Mutating a nanobody against a cupin domain protein

The target was an (S)-ureidoglycine aminohydrolase cupin domain-containing protein from Pseudomonadota.

Target sequence: MSQIKIEHNPSEERLQELGVSGWEIWEKEVSKFPIDFDETECAYVLDGEILVTPAGGEPVRILPGDLVVFPAGLDSQWEVVKPLRKHYSYDFPDGI

Starting nanobody, numbered sequentially along the chain: QVQLVESGGGLVQAGDSLRVSCAGSGFFSRLRLMGWFRQAPGKEREFVASISRSGKTNYADSVRGRFTISRDNAESMMYLQMNSLKPEDTAVYYCAAADIYTSLYDNPELYDYWGQGTQVTVSS

The two are predicted to dock like this:
């Protein structure tokens, strides 16, 4: 089972190399819901706070400045603790 | 930036078929979940059908076997084929989409984009 990967506060240069500013934006209010990933997503959190709990696993806290990989095959429960704003992409460069 | 526009609604008689369409603009192929909801006067909006980007479908019990949802990612279209229509199917039909896939496909709060609706009226 692939795990959630988090890189905390990557440099501006790294974000530019990955093209994060060109990725779509997703926003979500305080709420709880499941997300099931059939494709790998990379996200960069701009604002907010979430707890993501993999099925059978422990909650992972994700905060602004986190560059996160949600692997294909991940079934998860999301809790948006503070209103979320994040970049995301399903077509991102290798090496994350 | 995703915009959804429904079309194809109208007045039909019970037992007729009707196909409603949802045209998308923007990043349609990135939408992991799309669906149809409907709302009759004085009632809450209810789930009708959903389809994932890969084509996995779900239906409300009231329409299962009569309605078929499909999507064409290349043409940025989603469709709802409605067969054996009943007066109870009378409603405004809304297309909706989400950037994520979720098992709560029948929860309208998880859909990010909405059309303005198309009226379907089924007379007895």
């Amino acid at each position: 089972m692939s795990q959630i990967k988090i890189e905390h506060n990557p440099s501006e240069e790294r974000l530019q190399e990955l093209g994060v500013s060109g990725w779509e934006i997703w926003e979500k209010e305080v709420s709880k819901f499941p997300i099931d990933f059939d494709e790998t997503e990379c996200a960069y959190v701009l604002d907010g706070e979430i707890l993501v709990t993999p099925a059978g696993g422990e909650p992972v806290r994700i905060l602004p400045g986190d560059l996160v990989v949600f692997p294909a095959g991940l079934d998860s429960q999301w809790e948006v603790v503070k209103p979320l704003r994040k970049h995301y992409s399903y077509d991102f460069p290798d090496g994350i | 930036q995703v915009q959804l526009v429904e079309s194809g609604g109208g007045l039909v008689q019970a037992g007729d078929s009707l196909r409603v369409s949802c045209a998308g603009s923007g990043f349609f192929s990135r939408l992991r979940l799309m669906g149809w909801f409907r709302q009759a006067p004085g009632k809450e909006r209810e789930f009708v059908a959903s389809i994932s980007r890969s084509g996995k479908t779900n239906y409300a019990d009231s329409v299962r076997g009569r309605f078929t949802i499909s999507r064409d990612n290349a043409e940025s279209m989603m469709y709802l084929q409605m067969n054996s229509l009943k007066p109870e199917d009378t409603a405004v039909y809304y297309c909706a989409a989400a950037d994520i896939y979720t098992s709560l496909y029948d929860n309208p709060e998880l859909y990010d984009y909405w059309g303005q609706g198309t009226q379907v009226t089924v007379s007895s």

All structures and binding changes described here came from computational prediction, and none was observed experimentally.

The first candidate changed arginine 30 to tyrosine in the nanobody's CDR1, where the arginine only grazed target Glu24. It ranked level with the starting design, which remained the parent. The tyrosine lay against target Tyr90 and made a backbone hydrogen bond to it. Other contacts formed with target Asp38 and Tyr90 while nanobody Leu110 left target Phe33, so gains and losses may have cancelled.

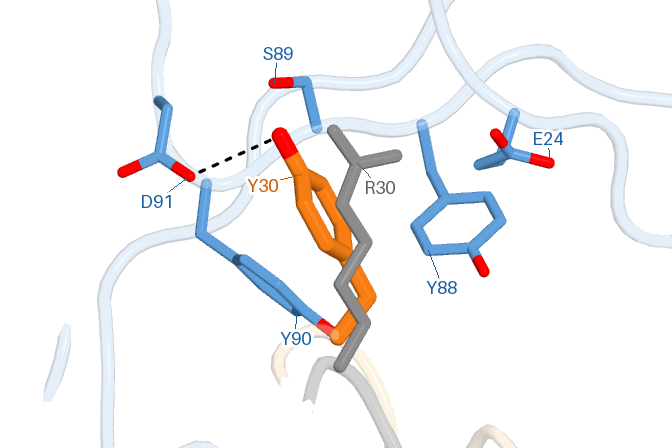
Arginine 30 to tyrosine, with the old side chain in gray, the new one in orange, and target Glu24, Tyr88, Ser89, Tyr90 and Asp91 in blue. Dashes in these pictures mark polar contacts in a single prediction; the description keeps to bonds found in a majority of the models.

The next mutation was aspartate 112 to asparagine in CDR3, replacing a side chain that hydrogen-bonded to target Trp26. Predicted binding was essentially unchanged, and the parent stayed. The complex could not be modelled reliably, but the tie suggested that the negative charge was dispensable.

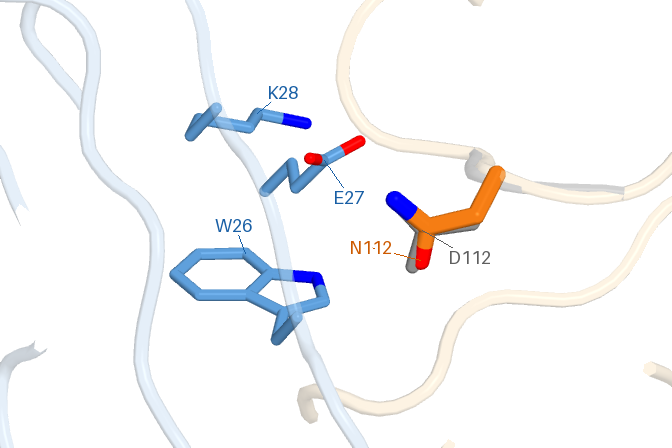
Aspartate 112 to asparagine, overlaid on the parent's pose, with target Trp26, Glu27 and Lys28.

Aspartate 99 to glycine removed a CDR3 side chain that rested against target Trp26 and Tyr88 and hydrogen-bonded to the latter. This was predicted to weaken binding and was dropped. No dependable pose emerged. Glycine offers almost no surface to those aromatic rings, and it may also have loosened the loop.

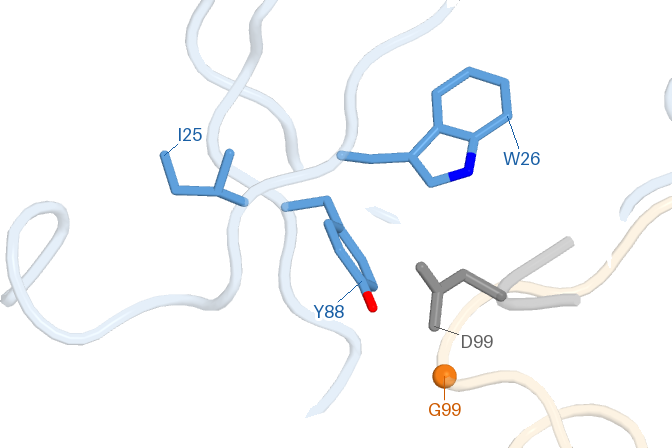
Aspartate 99 to glycine, with target Ile25, Trp26 and Tyr88.

Further along CDR3, leucine 110 to arginine replaced a hydrophobic contact with target Phe33. The candidate underperformed in silico and was set aside. Its placement was uncertain, though a positive charge plausibly suited neither the nonpolar ring nor the nearby target Lys28.

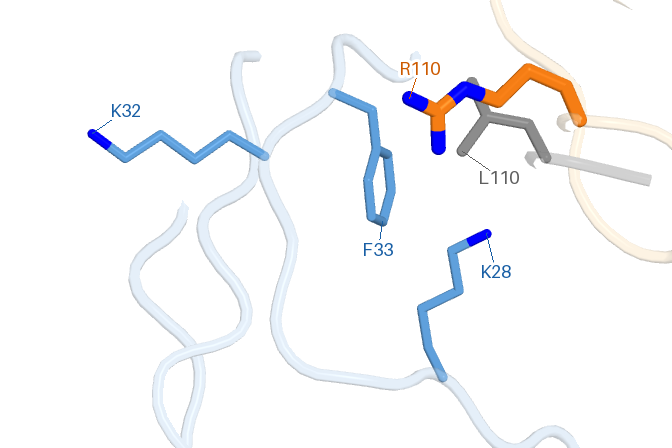
Leucine 110 to arginine, with target Lys28, Lys32 and Phe33.

Serine 103 to isoleucine enlarged a CDR3 residue that had only brushed target Pro34 and Asp36. The mutation was computed to be unfavorable, so the serine stayed. Without a trustworthy pose the cause was unclear, although a bulky, branched side chain may have disturbed the shape of the loop.

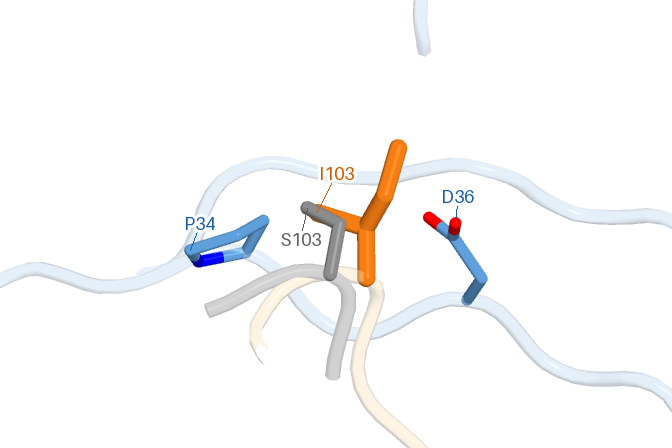
Serine 103 to isoleucine, with target Pro34 and Asp36.

Aspartate 112 to tyrosine put an aromatic ring in place of the carboxylate bonded to target Trp26. It ranked neither better nor worse, and was not adopted. The binding geometry was unresolved, leaving no evidence that the ring found a partner.

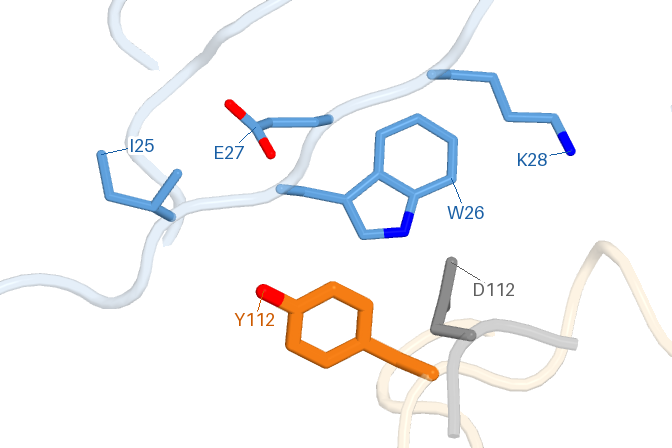
Aspartate 112 to tyrosine, with target Ile25, Trp26, Glu27 and Lys28.

Aspartate 112 to methionine gave the same position, beside target Trp26, a flexible nonpolar chain. The computed effect was neutral, and the parent was retained. Methionine made only glancing contact with the tryptophan, which implied that the original hydrogen bond contributed little.

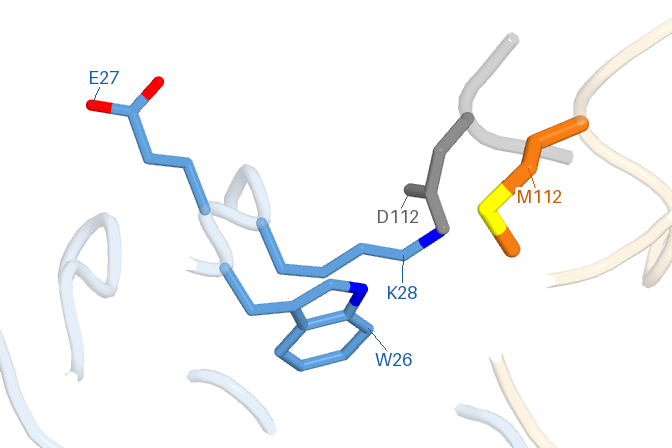
Aspartate 112 to methionine, with target Trp26, Glu27 and Lys28.

In CDR1, phenylalanine 27 to tyrosine added a hydroxyl to a ring that leaned on target Glu24. The candidate matched the parent in silico and did not replace it. Tyrosine kept the same contact, and its hydroxyl apparently added nothing useful.

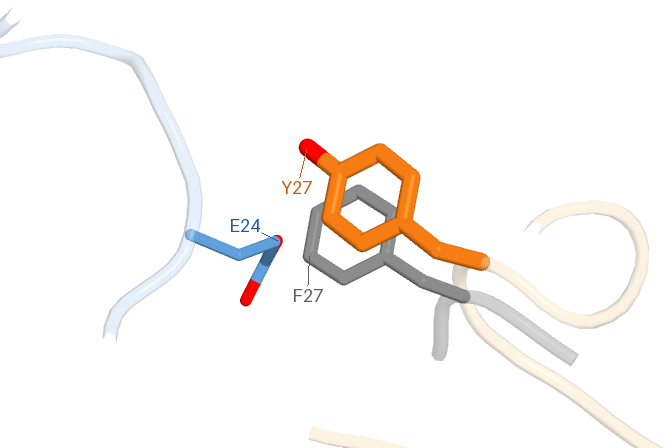
Phenylalanine 27 to tyrosine, with target Glu24.

Aspartate 112 to leucine exchanged the hydrogen-bond partner of target Trp26 for a branched hydrocarbon. No appreciable change in binding was predicted, and the aspartate remained. Leucine had no lasting contact with the target, and the pose shifted. Nanobody Arg32, Ser52 and Asp99 gained hydrogen bonds to target Tyr90, Asp38 and Trp26, respectively, while Leu110 lost target Phe33. Position 112 appeared to tolerate very different chemistries.

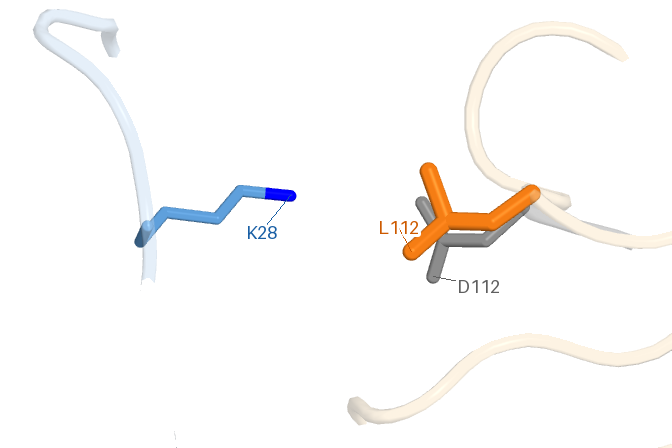
Aspartate 112 to leucine, with the parent overlaid on the new pose and target Lys28 shown.

Isoleucine 100 to phenylalanine altered the CDR3 residue nestled among target Trp26, Phe33 and Ile35. It was predicted to boost binding, and this candidate became the parent. The phenylalanine touched the same residues, so the gain probably came from a better fit, with a broad, flat ring filling this aromatic and aliphatic patch more completely.

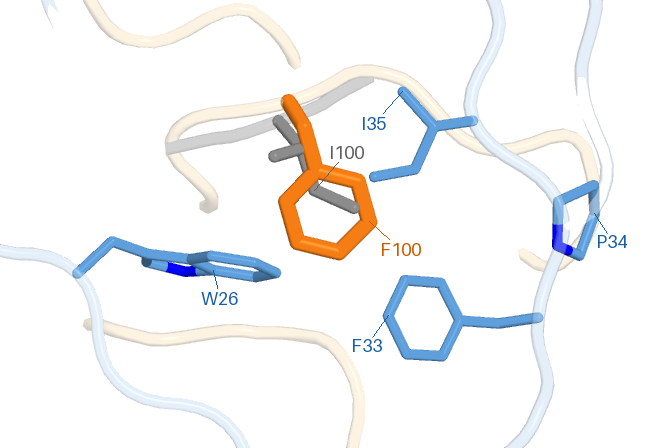
Isoleucine 100 to phenylalanine, with target Trp26, Phe33, Pro34 and Ile35.

Phenylalanine 100 to leucine then put an aliphatic side chain back where the ring met target Trp26, Phe33 and Ile35. It ranked far worse, and phenylalanine was kept. The model could not settle on a binding mode. Since isoleucine had also trailed phenylalanine, the patch seemed to reward size or aromatic shape beyond simple hydrophobicity.

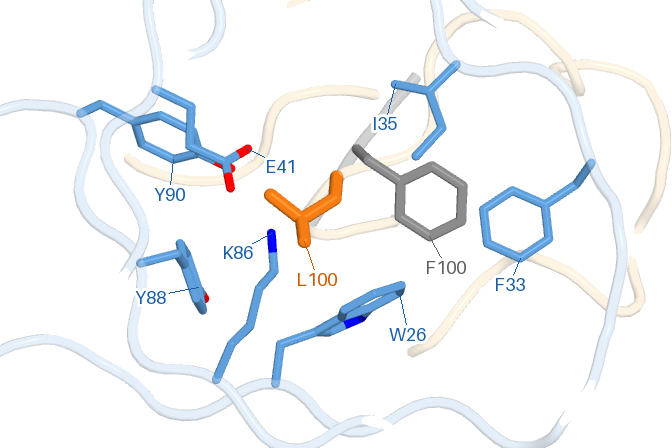
Phenylalanine 100 to leucine, with target residues including Trp26, Phe33, Ile35 and Tyr88.

Arginine 30 to tyrosine was tried on the Phe100 parent, again replacing a residue in marginal contact with target Glu24. The candidate outperformed the parent in silico and took its place. Tyr30 settled against target Glu24, Tyr88, Ser89 and Tyr90, and hydrogen-bonded to Ser89 and Asp91. Nanobody Arg32 gained a salt bridge to target Asp38, and Gln1 and Asp99 gained backbone hydrogen bonds to target Glu24 and Tyr90, respectively. The same mutation had been neutral earlier, so Phe100 may have seated the nanobody in a way that let the tyrosine engage fully.

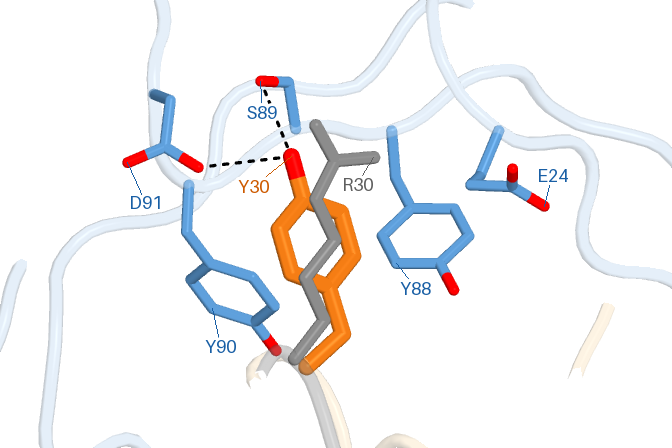
Arginine 30 to tyrosine on the Phe100 parent, with target Glu24, Tyr88, Ser89, Tyr90 and Asp91.

Tyrosine 30 to serine kept a hydroxyl but removed the ring lying between target Glu24 and the stretch from Tyr88 to Asp91. This was predicted to diminish binding, and the tyrosine stayed. Serine scarcely reached target Tyr88, and both the Arg32 bridge to target Asp38 and the Asp99 backbone bond to target Tyr90 disappeared. The ring was probably needed both for its surface and to carry the hydroxyl far enough.

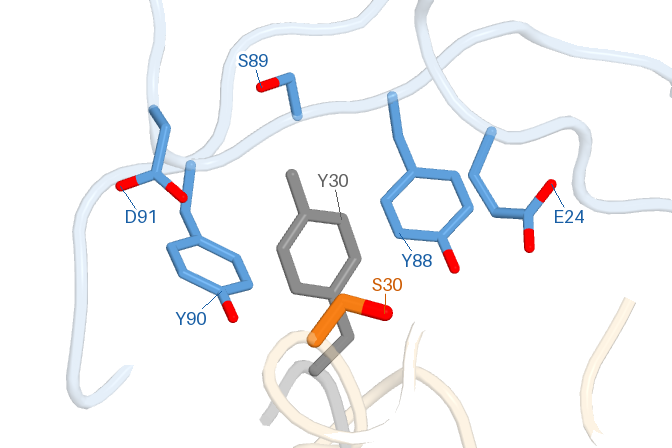
Tyrosine 30 to serine, with target Glu24, Tyr88, Ser89, Tyr90 and Asp91.

Aspartate 99 to proline replaced a residue that contacted target Trp26, hydrogen-bonded to Tyr88 and made the backbone bond to Tyr90. It was predicted to strengthen binding greatly and was carried forward with Tyr30 and Phe100. Proline still lay against Trp26 and Tyr88 and preserved the backbone bond, although the Tyr88 hydrogen bond and the Arg32 bridge to target Asp38 were lost. A nonpolar side chain likely suited these aromatic rings better than a carboxylate, which is costly to strip of water, while supplying the surface that glycine lacked.

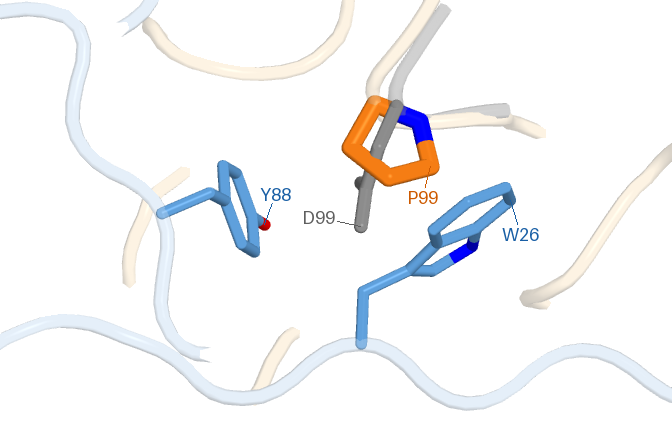
Aspartate 99 to proline, with target Trp26 and Tyr88.

Leucine 104 to alanine trimmed a CDR3 side chain that, in this parent, touched target Pro34. The ranking hardly moved, and leucine was retained. Alanine maintained the contact, suggesting that the rest of the leucine did little there.

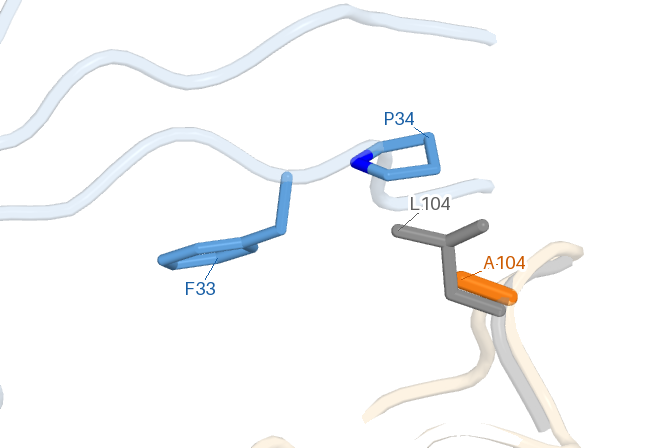
Leucine 104 to alanine, with target Phe33 and Pro34.

Threonine 102 to methionine took away a CDR3 hydroxyl that hydrogen-bonded to the backbone of target Pro34. The mutation was computed to be strongly unfavorable and was discarded. Methionine rested against target Ile35 instead. Nanobody Phe100 left target Phe33 for Glu41 and Lys86, and a recovered Arg32 bridge to target Asp38 did not compensate. The short polar threonine had probably held the loop in register with the target strand, keeping Phe100 in its hydrophobic patch.

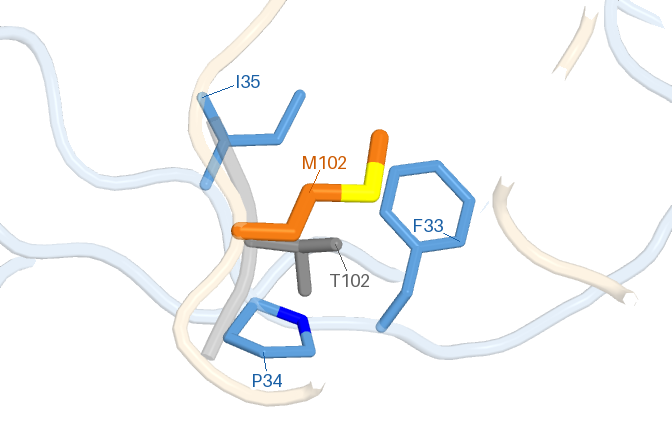
Threonine 102 to methionine, with target Phe33, Pro34 and Ile35.

Arginine 32 to lysine conserved the charge of a CDR1 residue that formed a salt bridge with target Glu39 and lay against Tyr90. It performed on a par with the parent in silico, so arginine stayed. Lysine kept both contacts and also paired with target Asp38, while nanobody Leu104 reached target Phe33 and Leu110 made a backbone hydrogen bond to target Lys28. These additions brought no evident benefit, and either cation seemed adequate for this acidic loop.

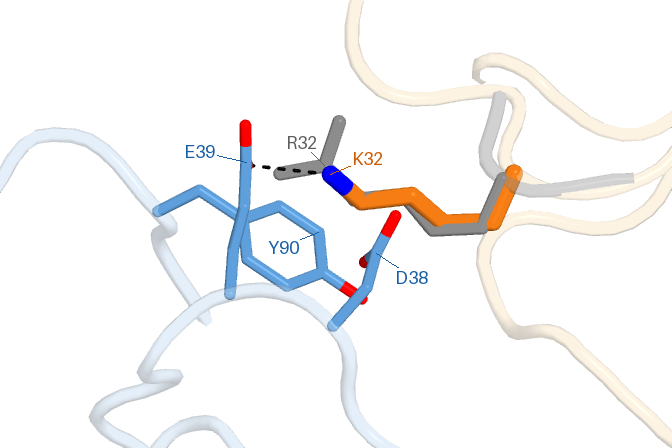
Arginine 32 to lysine, with target Asp38, Glu39 and Tyr90.

Proline 99 to isoleucine replaced the ring that sat against target Trp26 and Tyr88, at the residue backbone-bonded to Tyr90. The two ranked about equally, and proline was kept. Isoleucine reproduced these contacts, though nanobody Asp112 lost a salt bridge to target Lys28. The tie suggested that nonpolar bulk, more than proline's particular backbone constraint, explained the earlier gain.

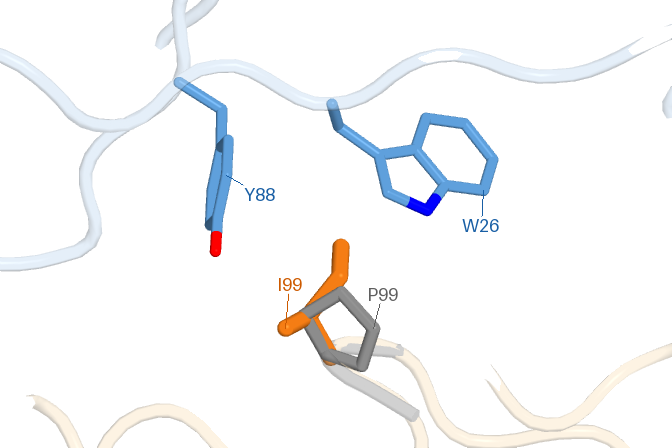
Proline 99 to isoleucine, with target Trp26 and Tyr88.

The best design overall combined arginine 30 to tyrosine, aspartate 99 to proline and isoleucine 100 to phenylalanine. It ranked far better than the starting nanobody, and its interface was predicted with confidence.

Final sequence: QVQLVESGGGLVQAGDSLRVSCAGSGFFSYLRLMGWFRQAPGKEREFVASISRSGKTNYADSVRGRFTISRDNAESMMYLQMNSLKPEDTAVYYCAAAPFYTSLYDNPELYDYWGQGTQVTVSS

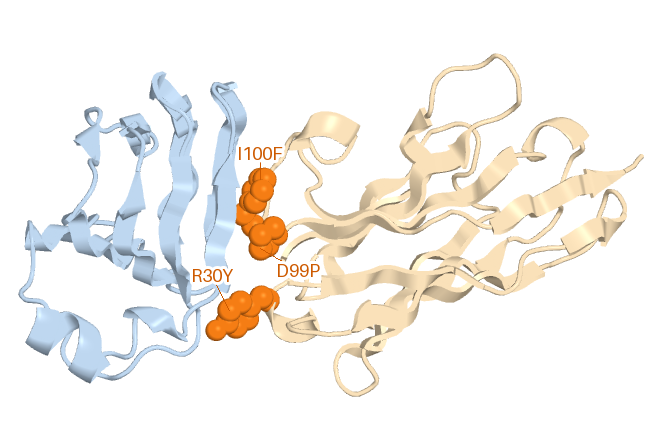
The final complex, with the target in pale blue, the nanobody in pale orange and the mutated side chains as orange spheres.

Taken together, the predictions favored a binder that covered the target's aromatic strand residues with well-fitted nonpolar side chains. Nanobody position 100 did best with phenylalanine against target Trp26, Phe33 and Ile35, and position 99 with proline or isoleucine against Trp26 and Tyr88. With Phe100 present, position 30 favored tyrosine, long enough to lie along target Tyr88 to Tyr90 and hydrogen-bond to Ser89 and Asp91.

Polar contacts framed this core in the model. Nanobody Thr102 bonded to the backbone of target Pro34, and arginine or lysine at position 32 paired with target Glu39. The Arg53 salt bridge to target Glu39 and the Tyr101 backbone bond to target Asp36 also persisted, but neither nanobody residue was varied. Position 112 tolerated every substitution tried, as did positions 27 and 104 in single tests.

The predictions argued against glycine or aspartate at nanobody position 99, smaller aliphatic residues at 100, serine at 30, methionine at 102, isoleucine at 103 and arginine in place of Leu110 beside target Phe33.